Mutating an antibody against an anti-sigma factor antagonist

The binder, an antibody Fv, covers a largely hydrophobic patch of helices and loops, edged with charged residues, on an anti-sigma factor antagonist from Actinomycetes. All structures and binding outcomes here are computed rather than measured.

Target: MSELTDPVIDPPGSLSIERADRSPAAVLALNGDLDLGTAPKLTAAVAETVAGKPPVLVLDLTGVDFLASAGLTVLLAACREAPEGTQVRIVASGRATLRPIQLTGLEQSLPLYRTLDEALAAE

Starting design: VH: EVQLVQSGAEVKKPGSSVKVSCKASGYTFNHLDISWVRQAPGQGLEWMGEILSIAGKAYYAQKFQGRVTITADESTSTAYMELSSLRSEDTAVYYCARADYFGIILLYWGQGTLVTVSS VL: NFMLTQPHSVSESPGKTVTISCTRSSGDIDDNLVQWYQQRPGSAPTTVIYRDDYRPSGVPDRFSGSIDSSSNSASLTISGLKTEDEADYYCQSFDDSLRYVVFGGGTKLTVL

Structure prediction before any mutation:
């Protein structure tokens, strides 16, 4: 598999993902950039987490500083491809995350919550 | 590597239409987000509109609303810009650019397509 | 509806530093990200700065971008000027309310 895009023009972003268990939810807290270069890291973390079949998976974007199209594609795929019995929830409230989602008109395609507490309390 | 290759130069008569293509290669996702920018001789850059295939929507500058149609064919990784009712002031180089961050950032530019409108 | 105003031209000698300004007419420069494009004569634009101050891979580190909220402006700074830097430079931002890409008028850089 080749590297993603031309490395001369697309500088690598960085993304860290911290997993926390908040029964019944598995929480992936993201920090940094969610873009073409880092999207595969999220894809892998989601796949590893859903293999454990948690009833709820929360993708917490509170620490995300930049959300590009490739990142949004992974969020959409995570929601649409979640295994039976796993509900995905997404925390996005800041200008770096919620605003791009709103600009595309895709906020109806994602299960969005303003805070982690709201995402955890939902039924 | 990402490359945007545009169709060749065109000479058109006033009142006709032109359709410029922009083929992207090196594309690693199934979404084609392309912005169109023109530059008249000796002038600056003028945004015309864009298509965000991830959103399934095209957006147009108000000046061109009603005359421009922007489309994408993801199966061929090709975007198109069609400008109708051409006038002499539409003579320009037309650029496509790969839009990122939902149309806000134009990272990669095509080589440009000269469209000349003359009788 | 905002405009981005750039000086029409700037000039400086090889080895020196030049700064090109980009002033937003209404609303805050901080409301959206600023990009900078270089266009050499007869060529397509290329991106030299995006997200206010990031350089694409391959752009020399003598190119830098900055934001000054107090003057409501962005700046492109080019240090160690080379004759190959002679080009037109455009800033660009985005108008959320109109869903528009907005370009500055462009600045011709001459390296004497």
């Amino acid at each position: 598999m080749s590297e993603l895009t031309d490395p001369v023009i697309d500088p690598p972003g960085s993304l860290s993902i911290e997993r926390a268990d908040r029964s019944p939810a598995a929480v992936l807290a993201l920090n940094g950039d969610l873009d073409l270069g880092t999207a595969p890291k999220l894809t892998a973390a989601v796949a590893e987490t859903v293999a454990g079949k948690p009833p709820v998976l929360v993708l917490d974007l509170t620490g995300v500083d930049f959300l590009a199209s490739a990142g949004l594609t992974v969020l959409l795929a995570a929601c649409r491809e979640a295994p039976e019995g796993t509900q995905v929830r997404i925390v996005a409230s800041g200008r770096a995350t919620l605003r791009p989602i709103q600009l595309t008109g895709l906020e109806q395609s994602l299960p969005l919550y303003r805070t982690l507490d709201e995402a955890l309390a939902a039924e | 590597e990402v490359q945007l290759v545009q169709s060749g130069a065109e000479v058109k008569k006033p009142g006709s239409s032109v359709k410029v293509s922009c083929k992207a290669s090196g594309y690693t996702f199934n979404h084609l987000d392309i912005s169109w920018v023109r530059q008249a001789p000796g002038q600056g850059l003028e945004w015309m509109g864009e298509i965000l295939s991830i959103a399934g929507k095209a957006y147009y500058a108000q000046k061109f609303q009603g005359r421009v149609t922007i489309t994408a064919d993801e199966s061929t990784s090709t975007a198109y810009m069609e400008l109708s009712s051409l006038r002499s002031e539409d003579t320009a180089v037309y650029y496509c650019a790969r839009a990122d961050y939902f149309g806000i950032i134009l990272l990669y530019w095509g080589q440009g397509t000269l469209v000349t409108v003359s009788s | 509806n905002f405009m981005l105003t750039q000086p029409h031209s700037v000039s400086e000698s090889p080895g020196k530093t030049v700064t090109i300004s980009c002033t937003r007419s209404s609303g805050d420069i901080d409301d959206n990200l600023v990009q900078w494009y270089q266009q050499r004569p007869g060529s397509a634009p290329t991106t030299v700065i995006y997200r206010d101050d990031y350089r694409p891979s391959g752009v020399p580190d003598r190119f830098s971008g900055s934001i000054d909220s107090s003057s409501n402006s962005a700046s492109l700074t080019i240090s160690g000027l080379k004759t190959e830097d002679e080009a037109d430079y455009y800033c660009q931002s985005f108008d959320d309310s109109l869903r528009y890409v907005v370009f500055g008028g462009g600045t011709k850089l001459t390296v004497l």

Numbering is sequential along each chain and follows no antibody scheme.

Round 1 puts tyrosine in place of heavy-chain His31 and phenylalanine in place of heavy-chain Ile104. The old residues only graze target Thr73 and Leu103, respectively. What is the expected effect on binding?

Prediction: Binding is expected to improve, and both mutations carry forward. The pose shifts, with Tyr31 resting against target Ser69, Ala70 and Thr73, while Phe104 finds no lasting contact. The tyrosine may help by covering more surface, but neither mutation is tested alone.

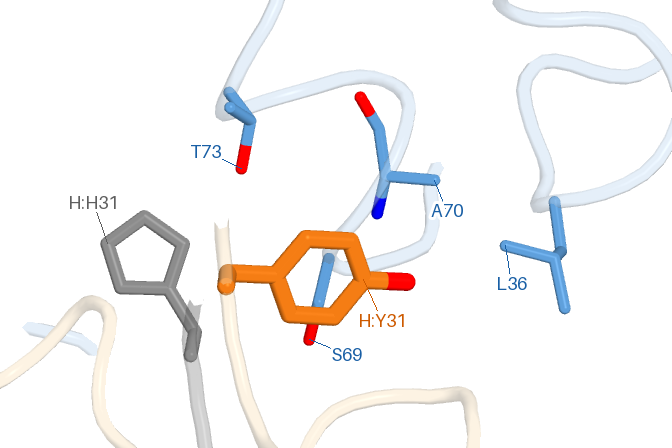
Tyrosine (orange) in place of heavy-chain His31 (gray), with target Ser69, Ala70 and Thr73 (blue). Here and below, any dashes link polar atoms that lie close in one sampled model; only those that persist from model to model count as bonds in the text.

Round 2 tries aspartate in place of heavy-chain Phe102, which contacts target Ala68, Ser69, Leu72, Pro100 and Thr104 and hydrogen-bonds to Ser69 through its backbone. Would this tighten or loosen the grip?

Prediction: Loosen it, so phenylalanine stays. No reliable pose emerges, but burying a charge in this mostly nonpolar spot is probably costly.

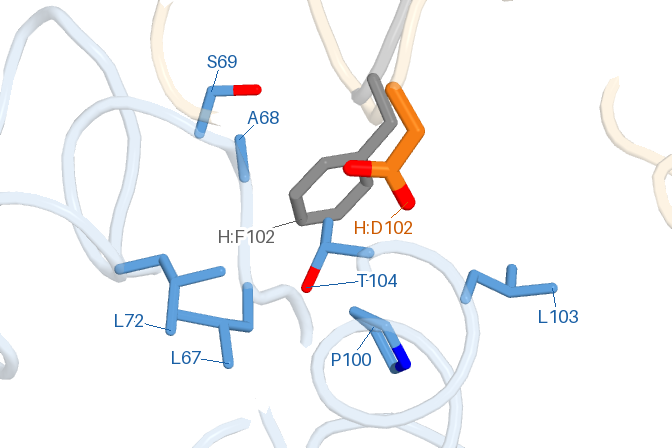
Aspartate in place of heavy-chain Phe102, overlaid on the earlier pose with target Leu72, Pro100 and Thr104.

Round 3 puts valine in place of heavy-chain Phe29, which touches target Leu36, Ala39 and Pro40, and phenylalanine in place of heavy-chain Tyr31, which touches target Ser69, Ala70 and Thr73. Would this variant outcompete the best design so far?

Prediction: Plausibly not; they look evenly matched, and neither mutation is kept. Val29 makes no stable contact, while Phe31 meets target Leu36 and Ala70, so one ring may partly cover for the loss of the other.

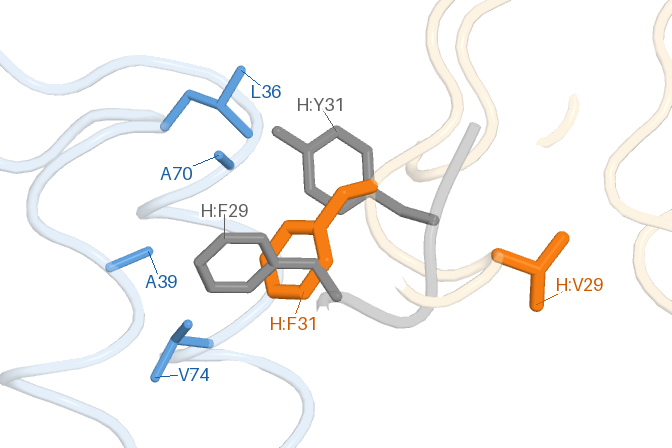
Valine and phenylalanine in place of heavy-chain Phe29 and Tyr31, near target Leu36 and Ala70, with the old binder overlaid on the new pose.

Round 4 tries tyrosine in place of light-chain Asp31, which just brushes target Arg95. How would this change engagement with the target?

Prediction: It leaves engagement about the same and is not kept. The tyrosine lies against Arg95 and hydrogen-bonds to it through the backbone, but these contacts may only offset a lost charge attraction.

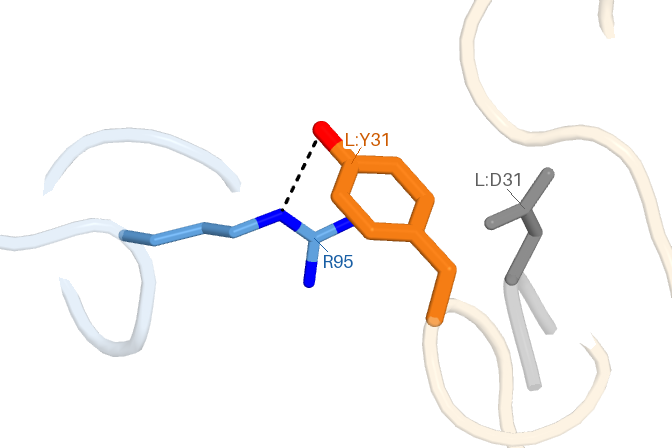
Tyrosine in place of light-chain Asp31, with target Arg95.

Round 5 puts tryptophan in place of heavy-chain Asp100, which skims target Asp35, Leu36, Ala68 and Ser69, and proline in place of light-chain Tyr54, which rests on target Pro12. What effect on binding is expected?

Prediction: Essentially none, and both are dropped. Trp100 leans on target Asp35, Phe66 and Ala68, while Pro54 has no steady partner. A gain and a loss may cancel.

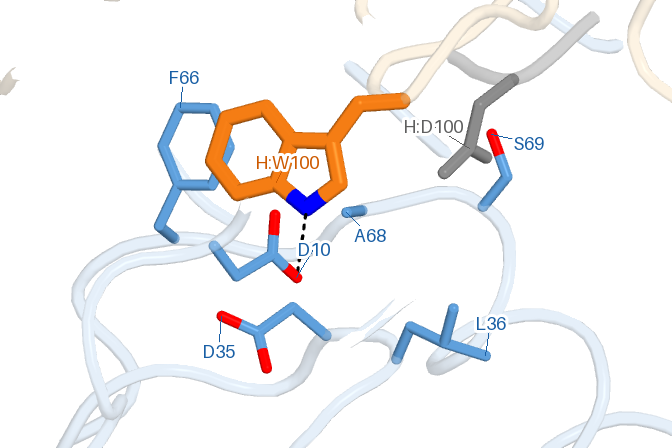
Tryptophan in place of heavy-chain Asp100, with target Asp35, Phe66 and Ala68.

Round 6 puts leucine in place of heavy-chain Phe29, which touches target Leu36, Ala39 and Pro40, and isoleucine in place of heavy-chain Tyr101, which touches target Phe66. Would the grip tighten or loosen?

Prediction: Neither, likely, so the round 1 design stands. In a shifted pose, Leu29 loses contact and Ile101 meets target Ala68, Ser69 and Leu72, while heavy-chain Phe102 lets go of Ser69. This looks like an even trade of contacts.

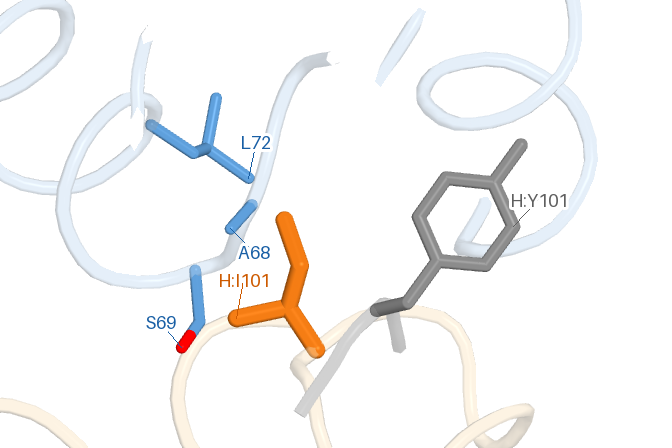
Isoleucine in place of heavy-chain Tyr101, near target Ala68, Ser69 and Leu72, with the old binder overlaid on the new pose.

Round 7 tries valine in place of heavy-chain Phe102, which spans target Ala68, Ser69, Leu72, Pro100 and Thr104. Would this variant outcompete the best design so far?

Prediction: Yes, plausibly by a wide margin, and it becomes the best design so far. Val102 nestles against target Pro100, Leu103 and Thr104, and the backbone of heavy-chain Tyr101 gains two hydrogen bonds to target Ser69. A smaller side chain that is still nonpolar probably lets this loop, CDR-H3, settle into a better fit.

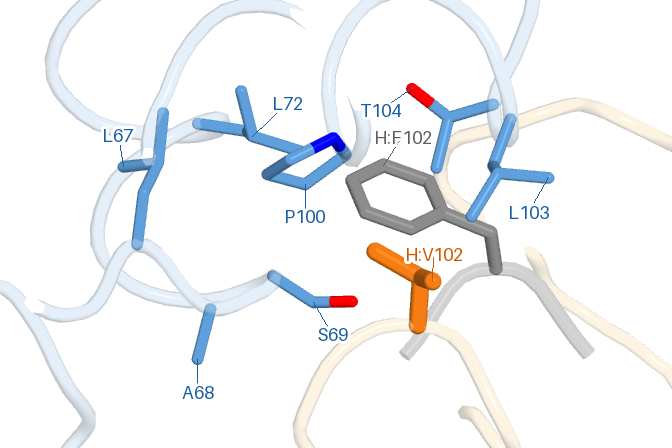
Valine in place of heavy-chain Phe102, with target Ser69, Pro100, Leu103 and Thr104.

Round 8 puts tyrosine in place of light-chain Arg55, which has no stable contact, and methionine in place of light-chain Arg99, which grazes target Leu103. How would engagement change?

Prediction: It weakens, and both arginines stay. Tyr55 brushes target Pro11, Met99 sits against target Leu103, and light-chain Ser57 gains a backbone hydrogen bond with target Val8. These added contacts do not explain the decline.

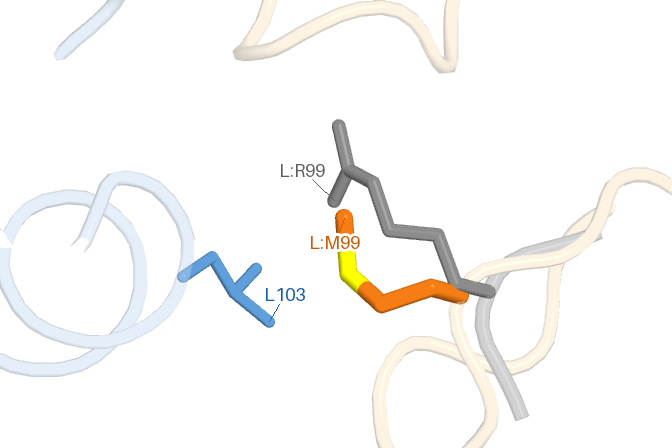
Methionine in place of light-chain Arg99, with target Leu103.

Round 9 puts proline in place of both heavy-chain Asp100, which skims target Ala68, and heavy-chain Val102, which contacts target Pro100, Leu103 and Thr104. What is the expected effect on binding?

Prediction: Binding is expected to diminish greatly, and the pair is dropped. The proline at 100 forms a backbone hydrogen bond with target Ser69, but heavy-chain Tyr101 loses both of its own, and Pro102 retains only target Thr104. Two rigid residues may distort the loop.

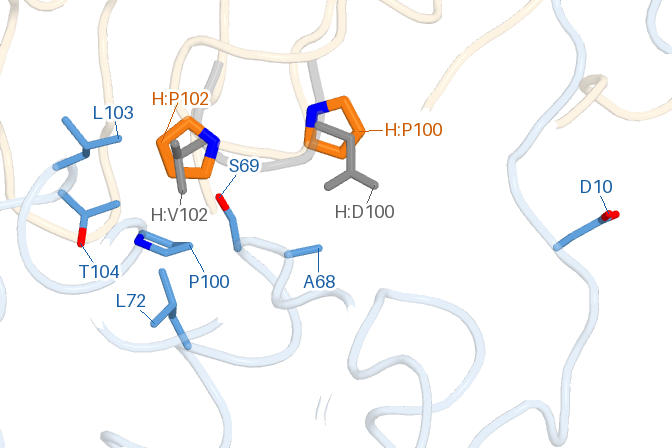
Prolines in place of heavy-chain Asp100 and Val102, with target Ala68, Ser69 and Thr104.

Round 10 tries only proline in place of heavy-chain Val102, the residue against target Pro100, Leu103 and Thr104. Would this tighten or loosen the grip?

Prediction: Loosen it, so valine stays. Proline reaches the same three residues, but heavy-chain Tyr101 loses its hydrogen bonds to target Ser69. Proline's constrained backbone probably suits this loop less well.

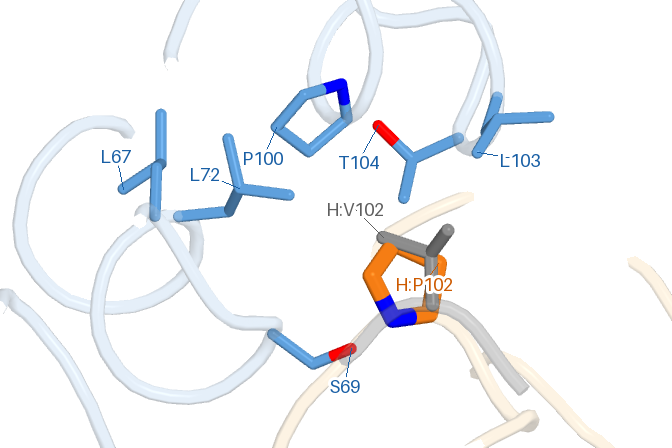
Proline in place of heavy-chain Val102, with target Pro100, Leu103 and Thr104.

Round 11 pairs arginine in place of heavy-chain Lys57, which has no lasting contact, with proline in place of heavy-chain Val102, on target Pro100, Leu103 and Thr104. Would this variant outcompete the best design so far?

Prediction: No, plausibly it would lose, and it is set aside. Arg57 finds no partner either, and Pro102 holds target Pro100 and Thr104 but not Leu103. Given round 10, the proline is the likelier cause.

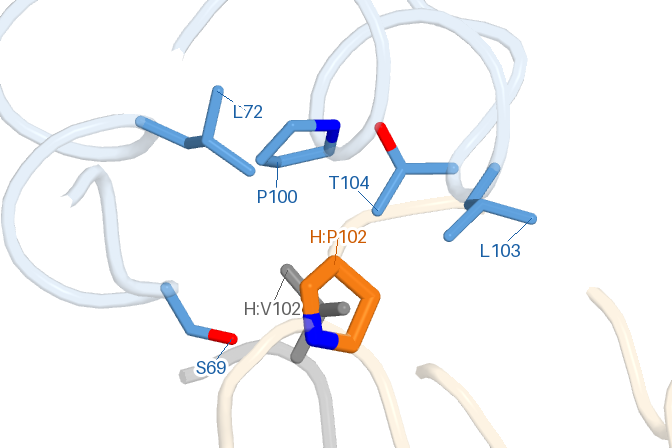
Proline in place of heavy-chain Val102, with target Ser69, Pro100 and Thr104.

Round 12 puts glutamate in place of heavy-chain Asp100, which grazes target Ala68, and phenylalanine in place of heavy-chain Val102, on target Pro100, Leu103 and Thr104. How would engagement change?

Prediction: It weakens, and neither is kept. Glu100 touches Ala68 and hydrogen-bonds to the backbone of target Leu36. Phe102 recovers its former contacts, while heavy-chain Tyr101 loses its bond to the backbone of target Ser69. Round 7 suggests that the bulky ring is responsible.

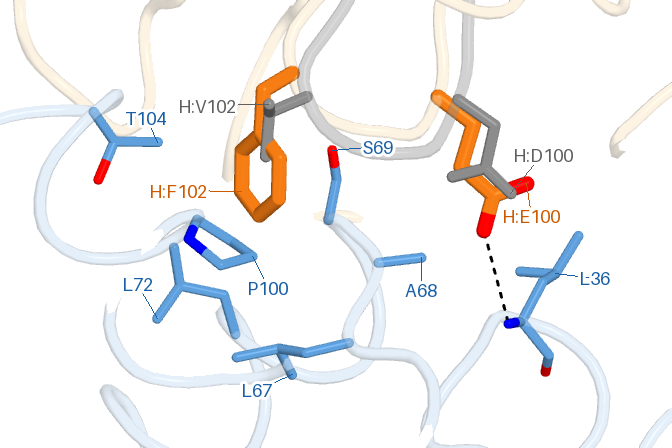
Glutamate and phenylalanine in place of heavy-chain Asp100 and Val102, with target Leu36, Ala68 and Ser69.

Round 13 tries only proline in place of heavy-chain Asp100, which lightly touches target Ala68. What effect on binding is expected?

Prediction: A large loss, so aspartate stays. The proline merely skims target Ala68 and Ser69. Despite some new contacts elsewhere, heavy-chain Tyr101 loses both bonds to Ser69 and its contact with target Pro100. Since tryptophan appears tolerated in round 5, backbone shape may matter more here than side-chain identity.

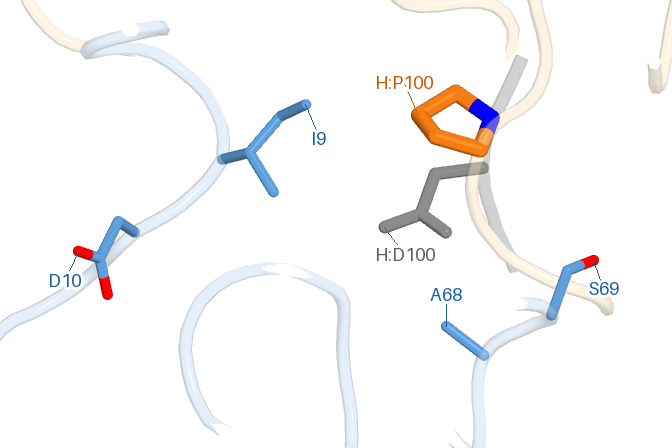
Proline in place of heavy-chain Asp100, with target Ala68 and Ser69.

Round 14 puts proline in place of heavy-chain Asp33, which hydrogen-bonds to target Ser69, and aspartate in place of heavy-chain Leu107, which has no steady contact with the target. Would the grip tighten or loosen?

Prediction: Loosen greatly, and both are dropped. Pro33 touches Ser69 without the hydrogen bond, and Asp107 meets target Ile9. The pose shifts, taking heavy-chain Ile54 off target Leu72 and Leu106, and heavy-chain Ala55 off target Thr104. Either the lost bond or the new charge could unsettle the fit.

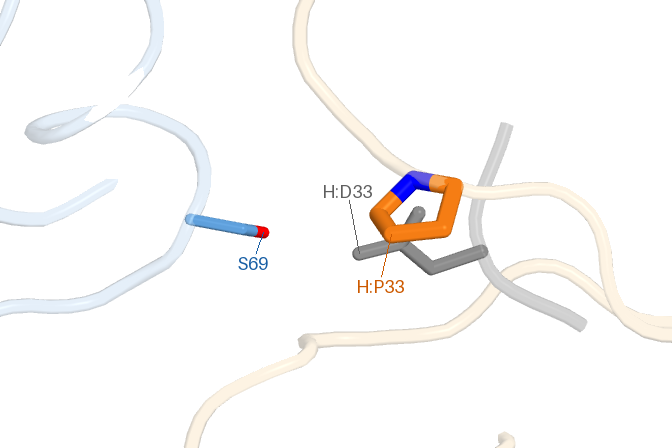
Proline in place of heavy-chain Asp33, with target Ser69.

Round 15 puts glycine in place of light-chain Arg51 and glutamate in place of light-chain Arg55. Arg51 forms a salt bridge with target Asp33 and lies against target Phe66, while Arg55 has no stable contact. Would this variant outcompete the best design so far?

Prediction: No, plausibly it would lose heavily, and it is discarded. No dependable pose emerges. Removing the salt bridge and adding negative charge near an acidic target loop may both hurt, though their effects cannot be separated.

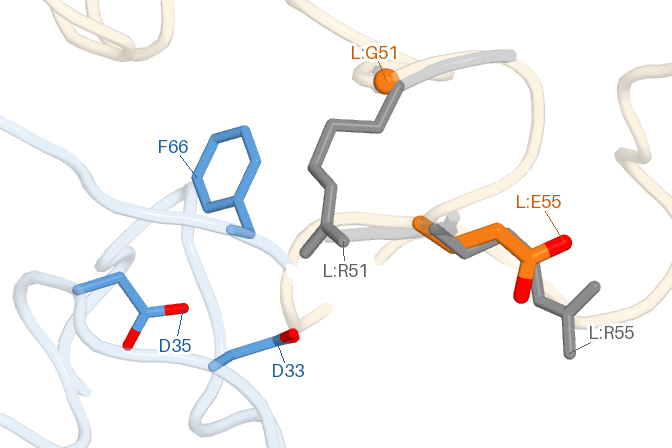
Glycine and glutamate in place of light-chain Arg51 and Arg55, overlaid on the earlier pose with target Asp33, Asp35 and Phe66.

Round 16 tries phenylalanine in place of heavy-chain Tyr108, which contacts target Pro7 and Ile9 and hydrogen-bonds to the Ile9 backbone. How would engagement change?

Prediction: It stays about the same, and tyrosine is retained. Phe108 rests on target Pro7 and Val8, and heavy-chain Tyr31 gains a hydrogen bond to the backbone of target Ala70. The hydroxyl at 108 seems dispensable.

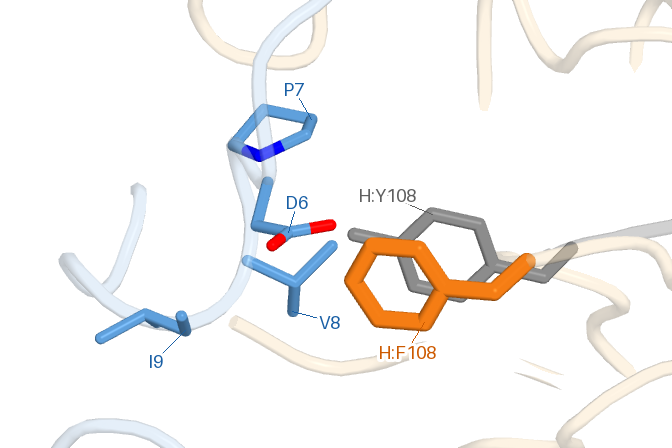
Phenylalanine in place of heavy-chain Tyr108, with target Pro7, Val8 and Ile9.

Round 17 tries leucine in place of heavy-chain Tyr101, which presses against target Phe66 and Pro100 while its backbone bonds twice to target Ser69. What is the expected effect on binding?

Prediction: Binding is expected to diminish greatly, so tyrosine stays. Leucine only brushes target Phe66, Leu67, Ala68 and Ser69, and both bonds vanish. The ring probably holds the backbone in position, which could explain why isoleucine seems tolerated in round 6, before those bonds exist.

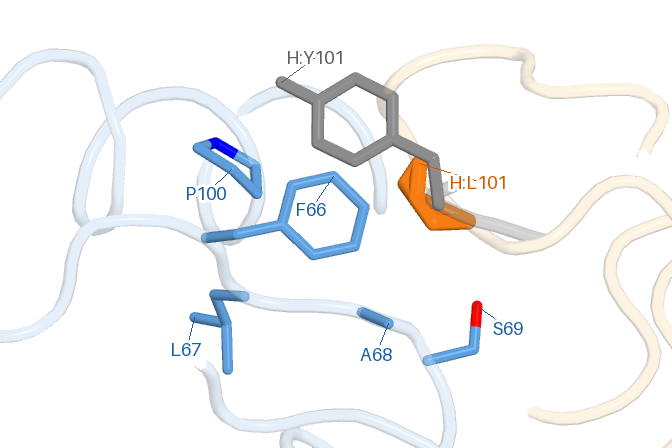
Leucine in place of heavy-chain Tyr101, with target Phe66, Ser69 and Pro100.

The best design overall comes from round 7, with tyrosine in place of His31, valine in place of Phe102 and phenylalanine in place of Ile104, all in the heavy chain. It is predicted to bind far better than the start, and its modelled interface carries moderate confidence.

Final design: VH: EVQLVQSGAEVKKPGSSVKVSCKASGYTFNYLDISWVRQAPGQGLEWMGEILSIAGKAYYAQKFQGRVTITADESTSTAYMELSSLRSEDTAVYYCARADYVGFILLYWGQGTLVTVSS VL: NFMLTQPHSVSESPGKTVTISCTRSSGDIDDNLVQWYQQRPGSAPTTVIYRDDYRPSGVPDRFSGSIDSSSNSASLTISGLKTEDEADYYCQSFDDSLRYVVFGGGTKLTVL

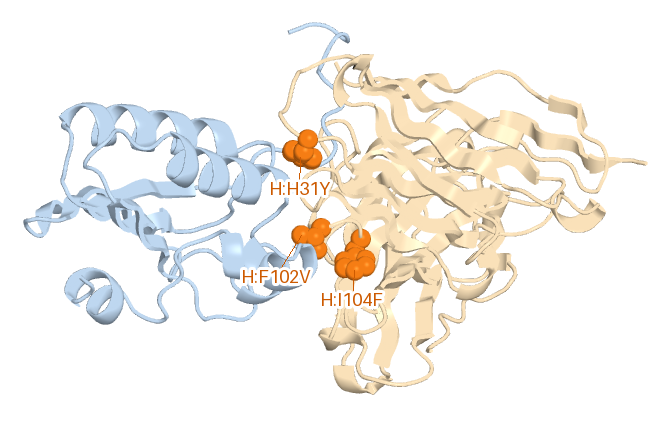
The whole final complex, with the target pale blue, the binder pale orange and the changed side chains as orange spheres.

What does this target want from a binder? The predictions favor a heavy-chain CDR-H3 whose backbone hydrogen-bonds to target Ser69, with tyrosine at 101 against target Phe66 and Pro100, and a compact, nonpolar valine at 102 against target Pro100, Leu103 and Thr104.

Around this core, the favored design has aromatic rings at heavy-chain 31 and 108, heavy-chain Asp33 bonding to target Ser69, and hydrophobic heavy-chain Ile54 among target Leu72, Leu76 and Leu106. Light-chain Arg51 pairs with target Asp33, and light-chain Asp96 with target Arg95 and Arg99, though most of these supporting roles are not tested singly.

The predictions argue against proline at heavy-chain 100 or 102, aspartate or phenylalanine at 102, and leucine at 101. They also disfavor the paired mutations that remove heavy-chain Asp33 or the light-chain arginines. Extra contacts at the rim appear to offer less than a well-seated central loop.